# Mutating a minibinder against a Planctomycetota ferredoxin

This site on a ferredoxin from Planctomycetota posed a problem of mixed chemistry. An exposed strand offered backbone hydrogen bonds, but around it lay hydrophobic side chains, polar amides and charges of both signs. Covering the greasy parts of such a surface also takes water away from their polar neighbours, which then need new partners.

The target sequence, possibly one domain of a larger protein: MGKKKRICDILEVSASMLDSKLEPTDETTYVIRVKNCSELFTANNVAATIGLVGGPLDGIKVTPDDRYFGTIEPGGCVRKEISILTERAPVGEHKLCYHLGFSASCARCEGEETEFLIERD

The starting design, a 90-residue minibinder: SPDPNGPSLTLTVAVGDITIVLVLEGDVLHPESVKSKVVKSVEVNLTDKELIVRIDAEKTPAVEKVKEMMGKELEKLFKSDGIKVKVILQ

Modelled complex:
Amino acid sequence: MGKKKRICDILEVSASMLDSKLEPTDETTYVIRVKNCSELFTANNVAATIGLVGGPLDGIKVTPDDRYFGTIEPGGCVRKEISILTERAPVGEHKLCYHLGFSASCARCEGEETEFLIERD
Amino acid sequence: SPDPNGPSLTLTVAVGDITIVLVLEGDVLHPESVKSKVVKSVEVNLTDKELIVRIDAEKTPAVEKVKEMMGKELEKLFKSDGIKVKVILQ
């Protein structure tokens, strides 16, 4: 069991899709909220990357695939939106995931997965 | 734009004319600054089992409050790792 990054212990992150069922050509919004739950700590240089589990896939666009939250004061909360655009996307189940931290090579906070379904009416 | 140093946590404890700033970057916690006439120094020693902060200062009510506030927030931060936090006035 490896050591966890302590910045992750004071940040509460929630993420969701506004619509979790899409057509192969469609659009929705993925929302990430980061809350600093500490009374005295300021969190600096908070950033996230967002992507499909399994990597980029033709027909599904995540825009932007990174968001900068900056400095979050004690008790503060920052909300960011990411556009999910489908264009003749593969039918089936897909997952989005976020990772907090500036660099993809620095896994500072493990992200949660958010499932969505692409299906034809 | 993103900062190449990555995320960090800044703890600012301010009581009266005393301001002590600690910064956590990765697994290293260090004093960034001490502004005070009654606090001479702050030392931080972090191991796998405990975090000890030693404050060399006059024992005034303001310094006692600093000790209390600092200990409370550091305990919250390090509790998940099973690290015991001690803030000691010397």
């Amino acid at each position: 069991m490896g050591k966890k990054k302590r910045i992750c212990d004071i940040l509460e992150v929630s993420a969701s899709m506004l619509d979790s069922k899409l057509e192969p050509t469609d659009e929705t919004t993925y929302v990430i909220r980061v809350k600093n739950c500490s009374e005295l700590f300021t969190a600096n240089n908070v950033a996230a990357t967002i992507g499909l589990v399994g990597g980029p896939l033709d027909g599904i666009k995540v825009t932007p695939d990174d968001r900068y939250f900056g400095t979050i004061e004690p008790g503060g909360c920052v909300r960011k939106e990411i556009s999910i655009l489908t264009e003749r996307a593969p039918v089936g189940e897909h997952k989005l995931c976020y990772h907090l931290g500036f660099s993809a090579s620095c896994a500072r906070c493990e992200g949660e997965e958010t499932e969505f379904l692409i299906e034809r009416d | 734009s993103p900062d190449p140093n990555g995320p960090s946590l800044t703890l600012t404890v301010a009581v009266g004319d005393i301001t002590i700033v600690l910064v956590l970057e990765g697994d290293v916690l260090h004093p960034e600054s001490v502004k005070s006439k009654v606090v001479k120094s702050v030392e931080v020693n972090l191991t796998d089992k405990e975090l000890i902060v030693r404050i060399d200062a006059e024992k005034t009510p303001a310094v006692e409050k600093v000790k209390e506030m600092m200990g409370k927030e550091l305990e919250k931060l390090f509790k998940s790792d099973g690290i015991k936090v001690k803030v000691i006035l010397q």

All structures and binding outcomes here were computed predictions, and none was measured.

In the starting model, the binder's first strand paired with target T42 and N44, and the loop before it reached target N45 and F102. The binder's first helix lay against target R6, D9, E39, L40 and F41. Each mutant was made from the best design so far, called the template, and compared with it.

## P7M

Consider P7M, in the loop leading into the binder's first strand. Relative to the starting design, it greatly raised the predicted affinity.

Proline had touched only target I7. Methionine kept that contact and also reached target N45, V46, L100 and G101, while binder E73 lost its contact with target F41. The long, flexible, nonpolar side chain probably filled a hydrophobic recess beyond the reach of the proline ring. P7M was carried forward.

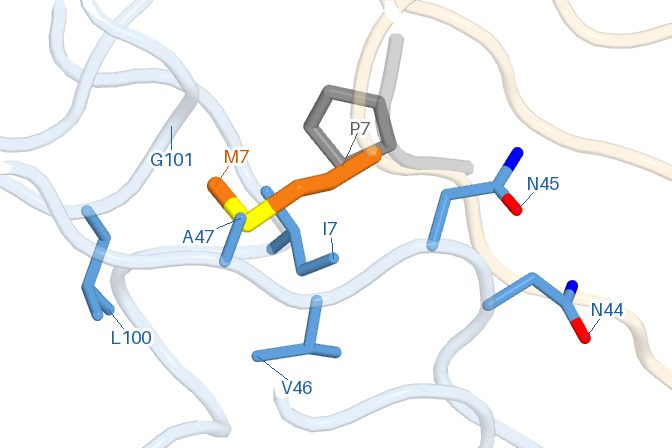
P7M beside target I7, N45, V46, L100 and G101, with the old side chain in gray, the new one in orange and target residues in blue. Dashes in these pictures mark polar contacts in a single prediction; the text follows the consensus of the predictions, so the two can differ.

## P2I

Relative to the template, P2I did not appreciably alter the predicted association with the target.

Binder P2, in the N-terminal loop, had rested against target Y68 and F102, whereas isoleucine found no consistent partner. Losing those contacts at little cost suggested that this end of the chain contributed little. The template kept proline.

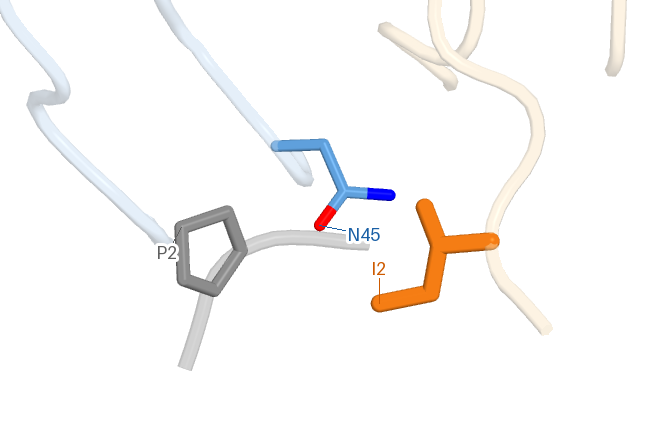
P2I near target N45, with the old binder superimposed on the new pose.

## M7Q

With M7Q in place, predicted binding was weaker than for the template.

Methionine's packing against target I7, V46 and L100 disappeared, and glutamine only grazed target N44, N45, G101 and F102. The two side chains are similar in length, so polarity was the likely cause: an amide is costly to remove from water and gains little from a nonpolar recess. Binder M7 stayed.

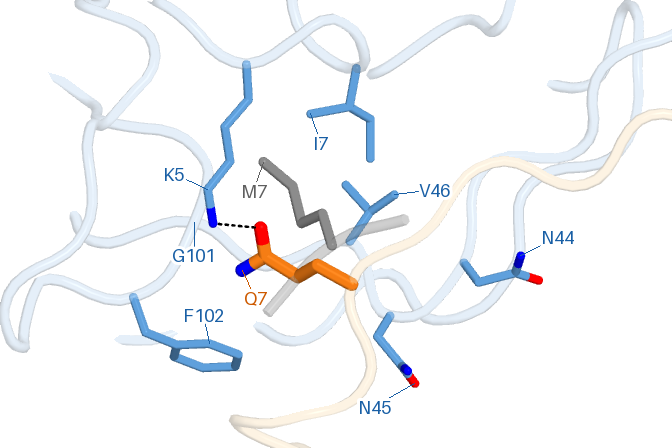
M7Q among target I7, N44, N45, V46, G101 and F102.

## L9N

Following L9N, the binder was predicted to bind much more weakly.

Binder L9 projected from the first strand into a hydrophobic patch formed by target I7, I10, F41 and A43. With asparagine, the complex could not be modelled reliably, so there were no new contacts to interpret. A shorter, polar side chain presumably could not replace leucine's packing, and the mutation was dropped.

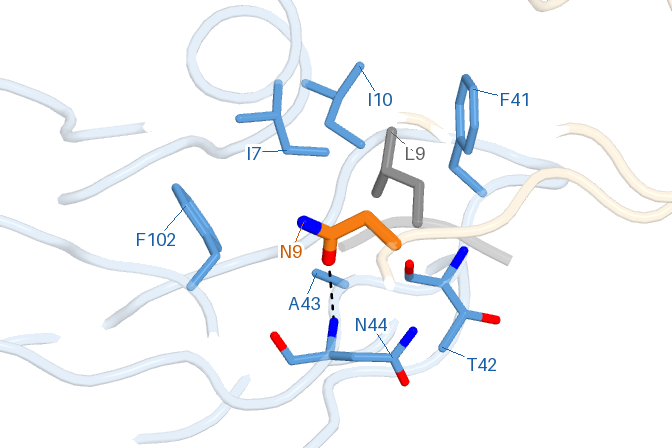
L9N with target I7, I10, F41 and A43.

## S8Q

S8Q, applied to the template, yielded a looser binder in the prediction.

On the first strand, binder S8 had paired backbone to backbone with target N44 and also hydrogen-bonded to it through its hydroxyl. Glutamine preserved only the backbone pairing. Its polar group probably sat too far from the main chain to reproduce serine's short-range bond. The template was unchanged.

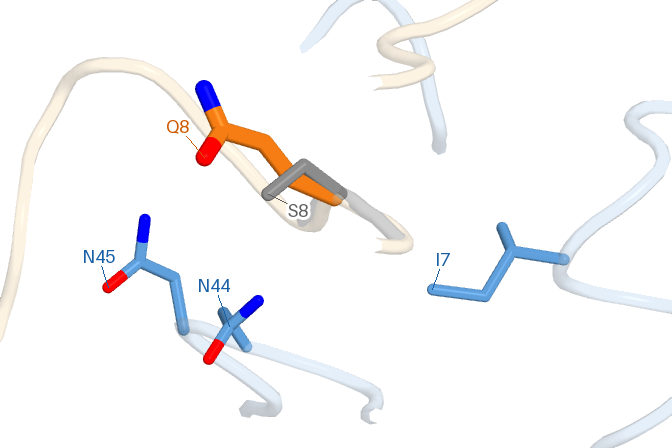
S8Q next to target I7, N44 and N45.

## L9Y

Consider L9Y. The computed affinity of this mutant fell far below that of the template.

Tyrosine still contacted target I7, I10, F41 and A43, and even added a hydrogen bond to the backbone of I7. Elsewhere, however, binder M7 lost target I7 and binder L24 lost target R6. The larger ring may have fitted only by displacing neighbouring parts of the interface, a cost the new bond did not repay. Leucine was retained.

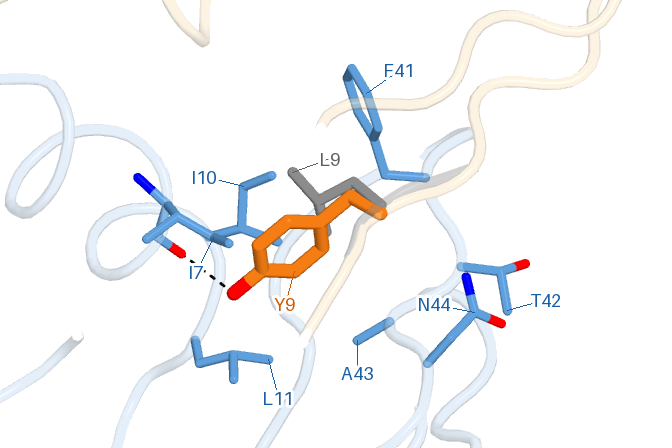
L9Y with target I7, I10, L11, F41 and A43.

## F78L

Relative to the template, F78L weakened the modelled association.

Both phenylalanine and leucine lay against target R6 from the binder's first helix, so the contacts alone did not explain the difference. One possibility is that an aromatic face suits arginine's flat, positive guanidinium group better than a smaller aliphatic side chain does. Binder F78 stayed.

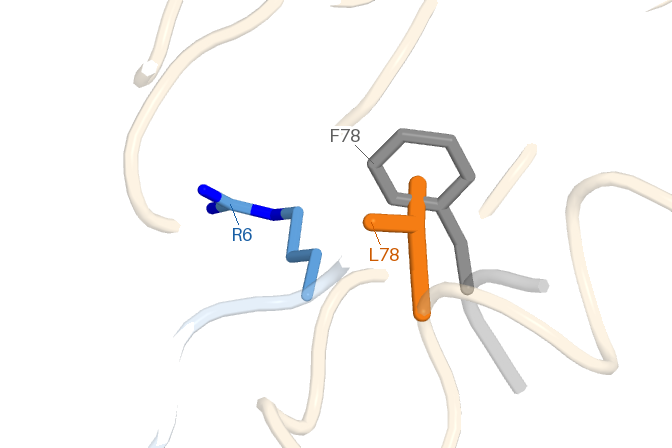
F78L beside target R6.

## S8Y

With S8Y in place, predicted binding was stronger than for the template.

The strand pairing with target N44 survived. Serine's side-chain bond was gone, but the backbone of binder Y8 made a further hydrogen bond to N44, and the residue packed against target N44 and N45. A flat ring can lie along asparagine side chains, which may have supplied the compensation that glutamine lacked. S8Y joined P7M in the template.

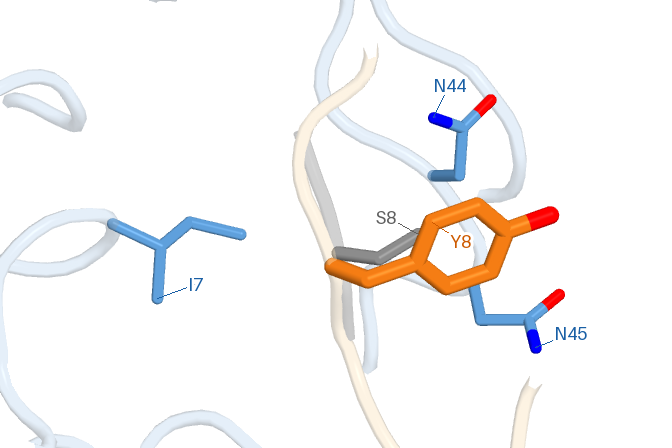
S8Y next to target I7, N44 and N45.

## G6E

Following G6E, the binder was expected to bind the target more strongly.

In the loop before the first strand, binder G6 had offered only a backbone hydrogen bond to target N45. Glutamate kept it, packed against target S105, and hydrogen-bonded to both S105 and the backbone of target C106. A carboxylate is a good acceptor for hydroxyl and backbone NH groups, and it probably tethered the binder to this additional stretch of target loop. G6E was carried forward.

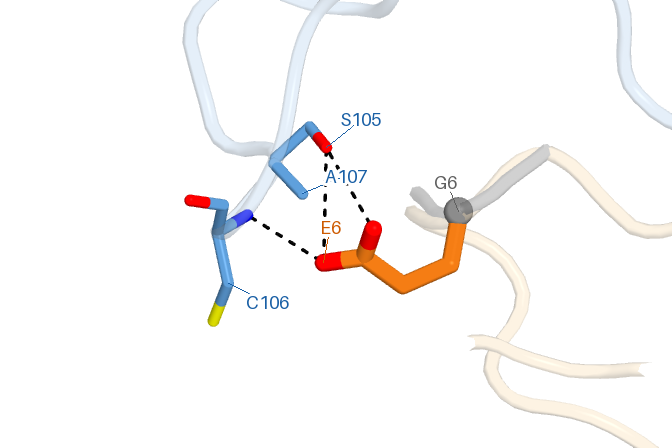
G6E with target S105, C106 and A107.

## E6L

E6L, applied to the new template, yielded a binder of lower predicted affinity.

Leucine maintained the backbone bond to target N45 but lost all of glutamate's contacts with target S105 and C106. This suggested that the advantage of binder E6 came from its hydrogen-bonding tip, which bulk alone could not replace. Glutamate remained.

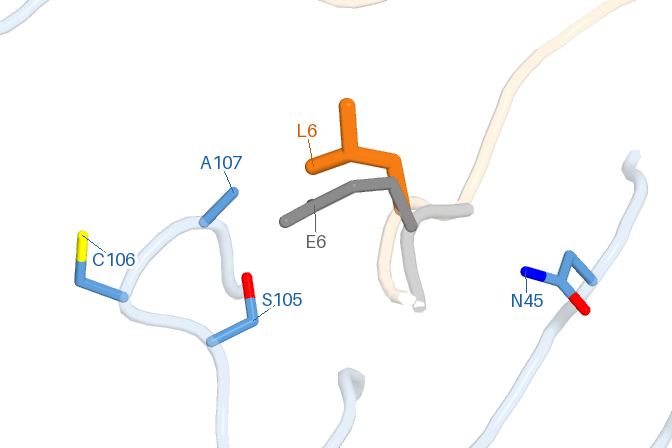
E6L with target N45, S105, C106 and A107.

## M7A

Consider M7A. Relative to the template, it sharply lowered the predicted affinity.

Alanine merely brushed target I7, N44, N45 and V46, and no longer reached L100 or G101. Binder P4 and E6 also lost their backbone bonds to target N45, and E6 stopped packing against target S105. New contacts, from binder D3 to target Y68 and between the backbones of binder T12 and target L40, did not compensate. Methionine, which was kept, seemed both to fill the recess and to position the surrounding loop.

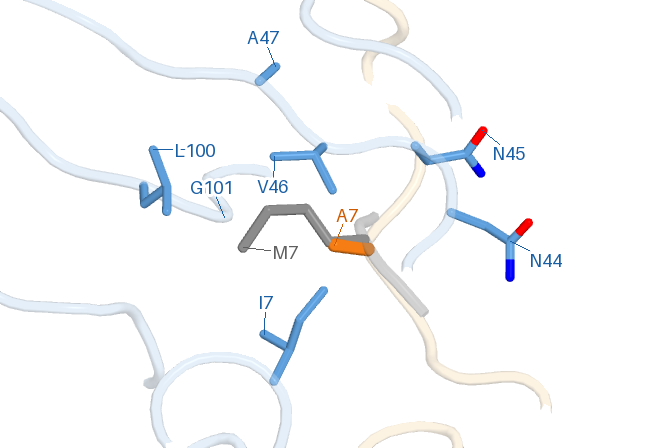
M7A among target I7, N44, N45, V46, L100 and G101.

## L77Y

Relative to the template, L77Y weakened the computed association with the target.

Like leucine, tyrosine at this helix position lay against target R6 and F41. Binder K76 gained a contact with target L40, and binder E73 was no longer close to the like-charged target E39. Neither change looked harmful, so the contacts left the result unexplained, although the ring may have been too bulky here. The mutation was discarded.

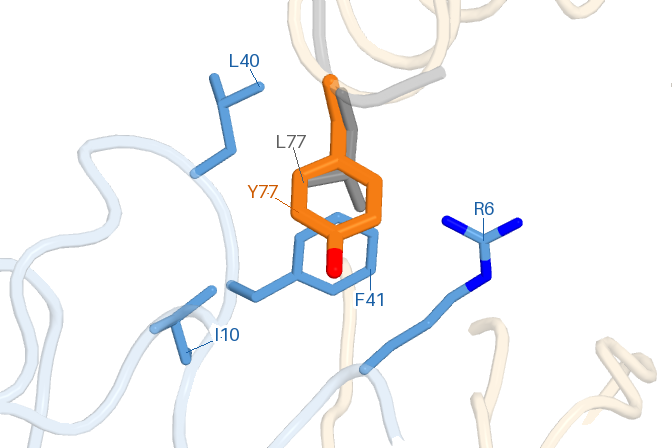
L77Y near target R6, I10, L40 and F41, with the old binder superimposed on the new pose.

## E73L

With E73L in place, modelled binding was far weaker than for the template.

Binder E73, on the first helix, had touched target L40 while sitting near the negative charge of target E39. Leucine removed that charge pairing and kept the L40 contact, and binder K76 also gained contact with L40. However, binder M7 lost target I7 and binder L77 lost target R6. A nonpolar group beside a carboxylate may have been unfavorable enough to shift the binder's seating. The template stayed as it was.

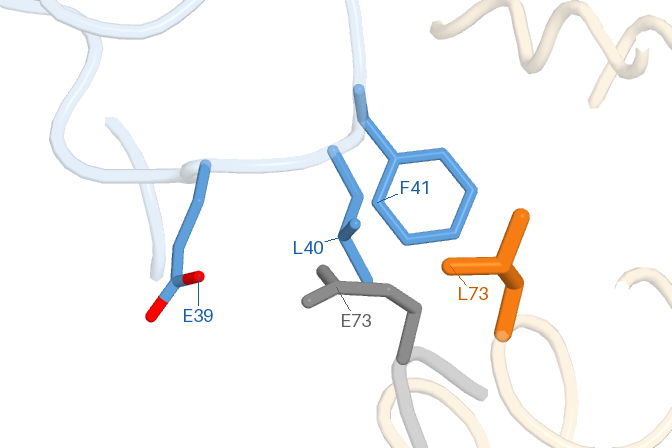
E73L beside target E39, L40 and F41.

## L9Q

Following L9Q, the binder was predicted to hold the target much more weakly.

Leucine's packing against target I7, I10, F41 and A43 gave way to a complex with no dependable arrangement. Glutamine has one more methylene than asparagine, but the extra reach brought no rescue, pointing to the polar amide as the shared problem. Binder L9 was kept.

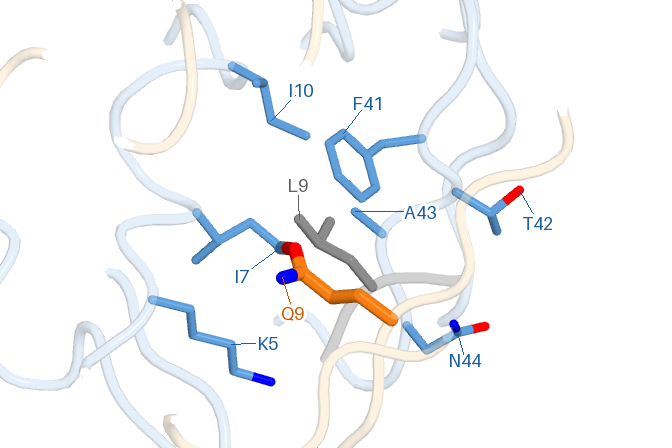
L9Q with target I7, I10, F41 and A43.

## L9R

L9R, applied to the template, yielded a far looser binder in the calculation.

Again the binder could not be placed with confidence, so no contacts could be assigned to arginine. Occupying leucine's place would have meant burying a large, charged group among nonpolar target residues, probably combining the problems of size and polarity. The mutation was not kept.

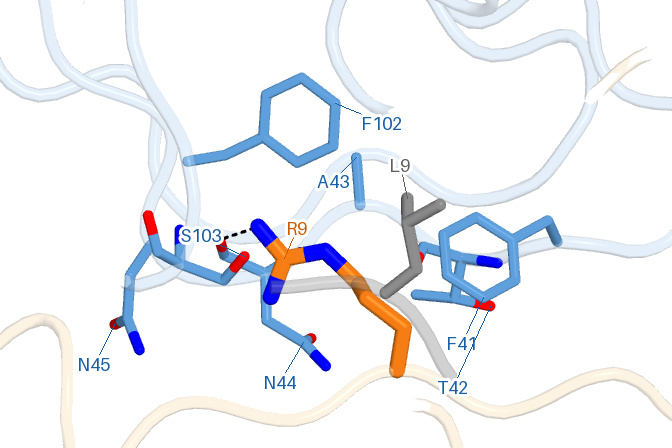
L9R with target F41, T42, A43, N44, N45 and F102.

## E73Q

Consider E73Q. Relative to the template, the predicted affinity of this mutant was raised.

Glutamine replaced the like-charge approach to target E39 with a hydrogen bond, kept the contact with target L40 and added one with target F41. It has nearly the shape of glutamate, but is neutral and can donate hydrogen bonds. Since leucine had also removed the charge and fared badly, the gain probably depended on giving E39 a polar partner. E73Q entered the template.

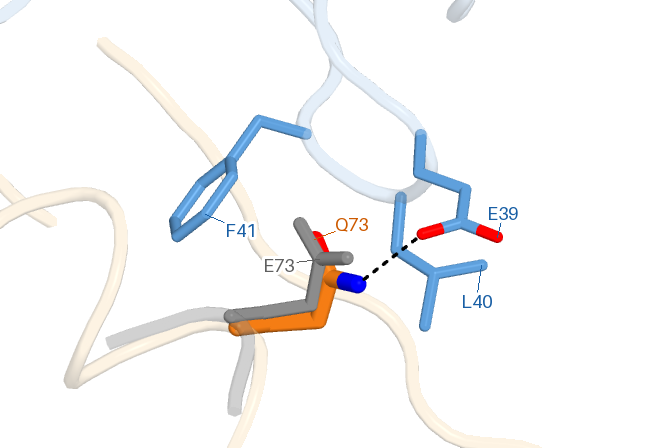
E73Q beside target E39, L40 and F41.

## T10M

Relative to the template, T10M weakened the predicted association.

On the first strand, binder T10 had paired with the backbone of target T42 and hydrogen-bonded through its side chain to target N44. Methionine kept only the pairing, and binder Y8 also lost its additional backbone bond to N44. Threonine's hydroxyl may have oriented that asparagine for a small hydrogen-bond network, and its branched shape generally suits strands. It was retained.

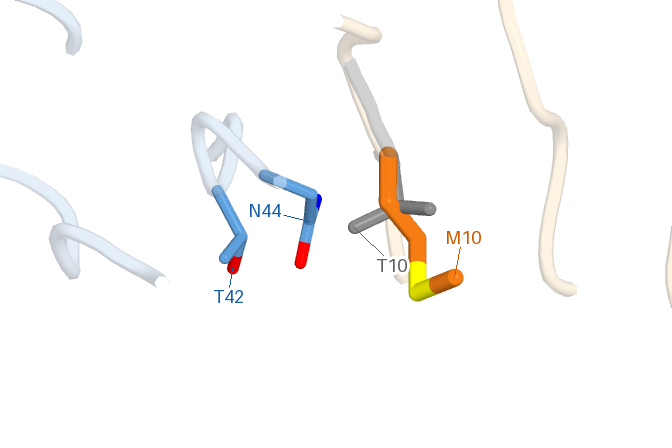
T10M with target T42 and N44.

## M7A on the template carrying Q73

With M7A in place, predicted binding was again far weaker than for the template.

This time alanine touched only target F102, in place of methionine's contacts with target I7, N45, V46, L100 and G101. As before, binder P4 lost its backbone bond to target N45 and binder E6 lost its packing against target S105. The improved helix contact apparently could not offset an empty recess, so methionine stayed.

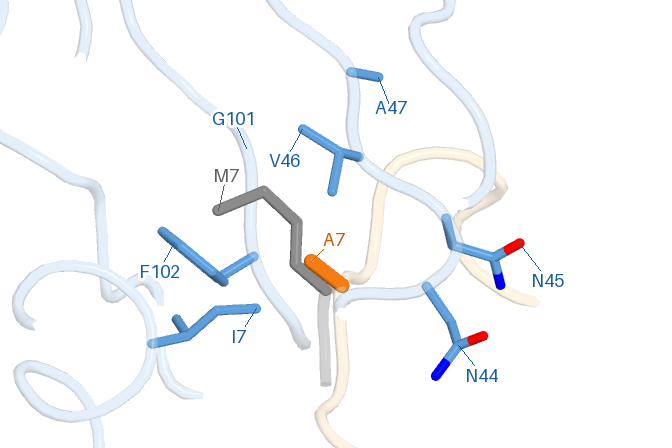
M7A among target I7, N45, V46, G101 and F102.

## The resulting design

The best design overall was G6E+P7M+S8Y+E73Q. It was predicted to bind far better than the starting design, and its interface was modelled with confidence.

Its sequence: SPDPNEMYLTLTVAVGDITIVLVLEGDVLHPESVKSKVVKSVEVNLTDKELIVRIDAEKTPAVEKVKEMMGKQLEKLFKSDGIKVKVILQ

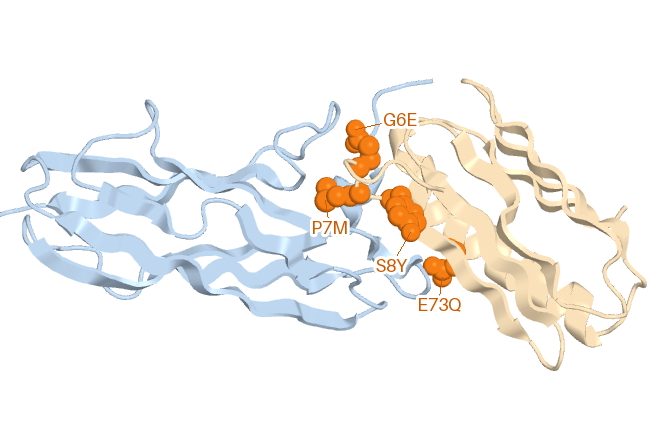
The whole final complex, with the target in pale blue, the binder in pale orange and side chains that differ from the start as orange spheres.

## What this target wants from a binder

The predictions favored a binder strand paired with target T42 and N44, supported by well-fitted hydrophobic anchors. Binder position 9 did best with leucine against target I7, I10, F41 and A43, and amides, arginine and tyrosine were all heavily penalized. Position 7 favored methionine, long and nonpolar enough to reach target V46 and L100, over proline, alanine or glutamine.

Around those anchors, the models preferred specific partners for the target's polar groups: binder E6 for target S105 and C106, the ring of binder Y8 along target N44 and N45, and the hydroxyl of binder T10 for N44. On the helix, they favored the neutral hydrogen-bond donor Q73 beside target E39, with binder L77 and the aromatic F78 against target R6. Salt bridges from binder K76 to target E39 and from binder D81 to target R6 appeared in both the starting and final models, though neither was tested by mutation. Binder position 2 tolerated its one substitution.

By these predictions, the things to avoid were polar or poorly sized side chains at binder positions 7 and 9, nonpolar replacements for the hydrogen-bonding residues at 6, 10 and 73, glutamine at 8, tyrosine at 77 and loss of the ring at 78.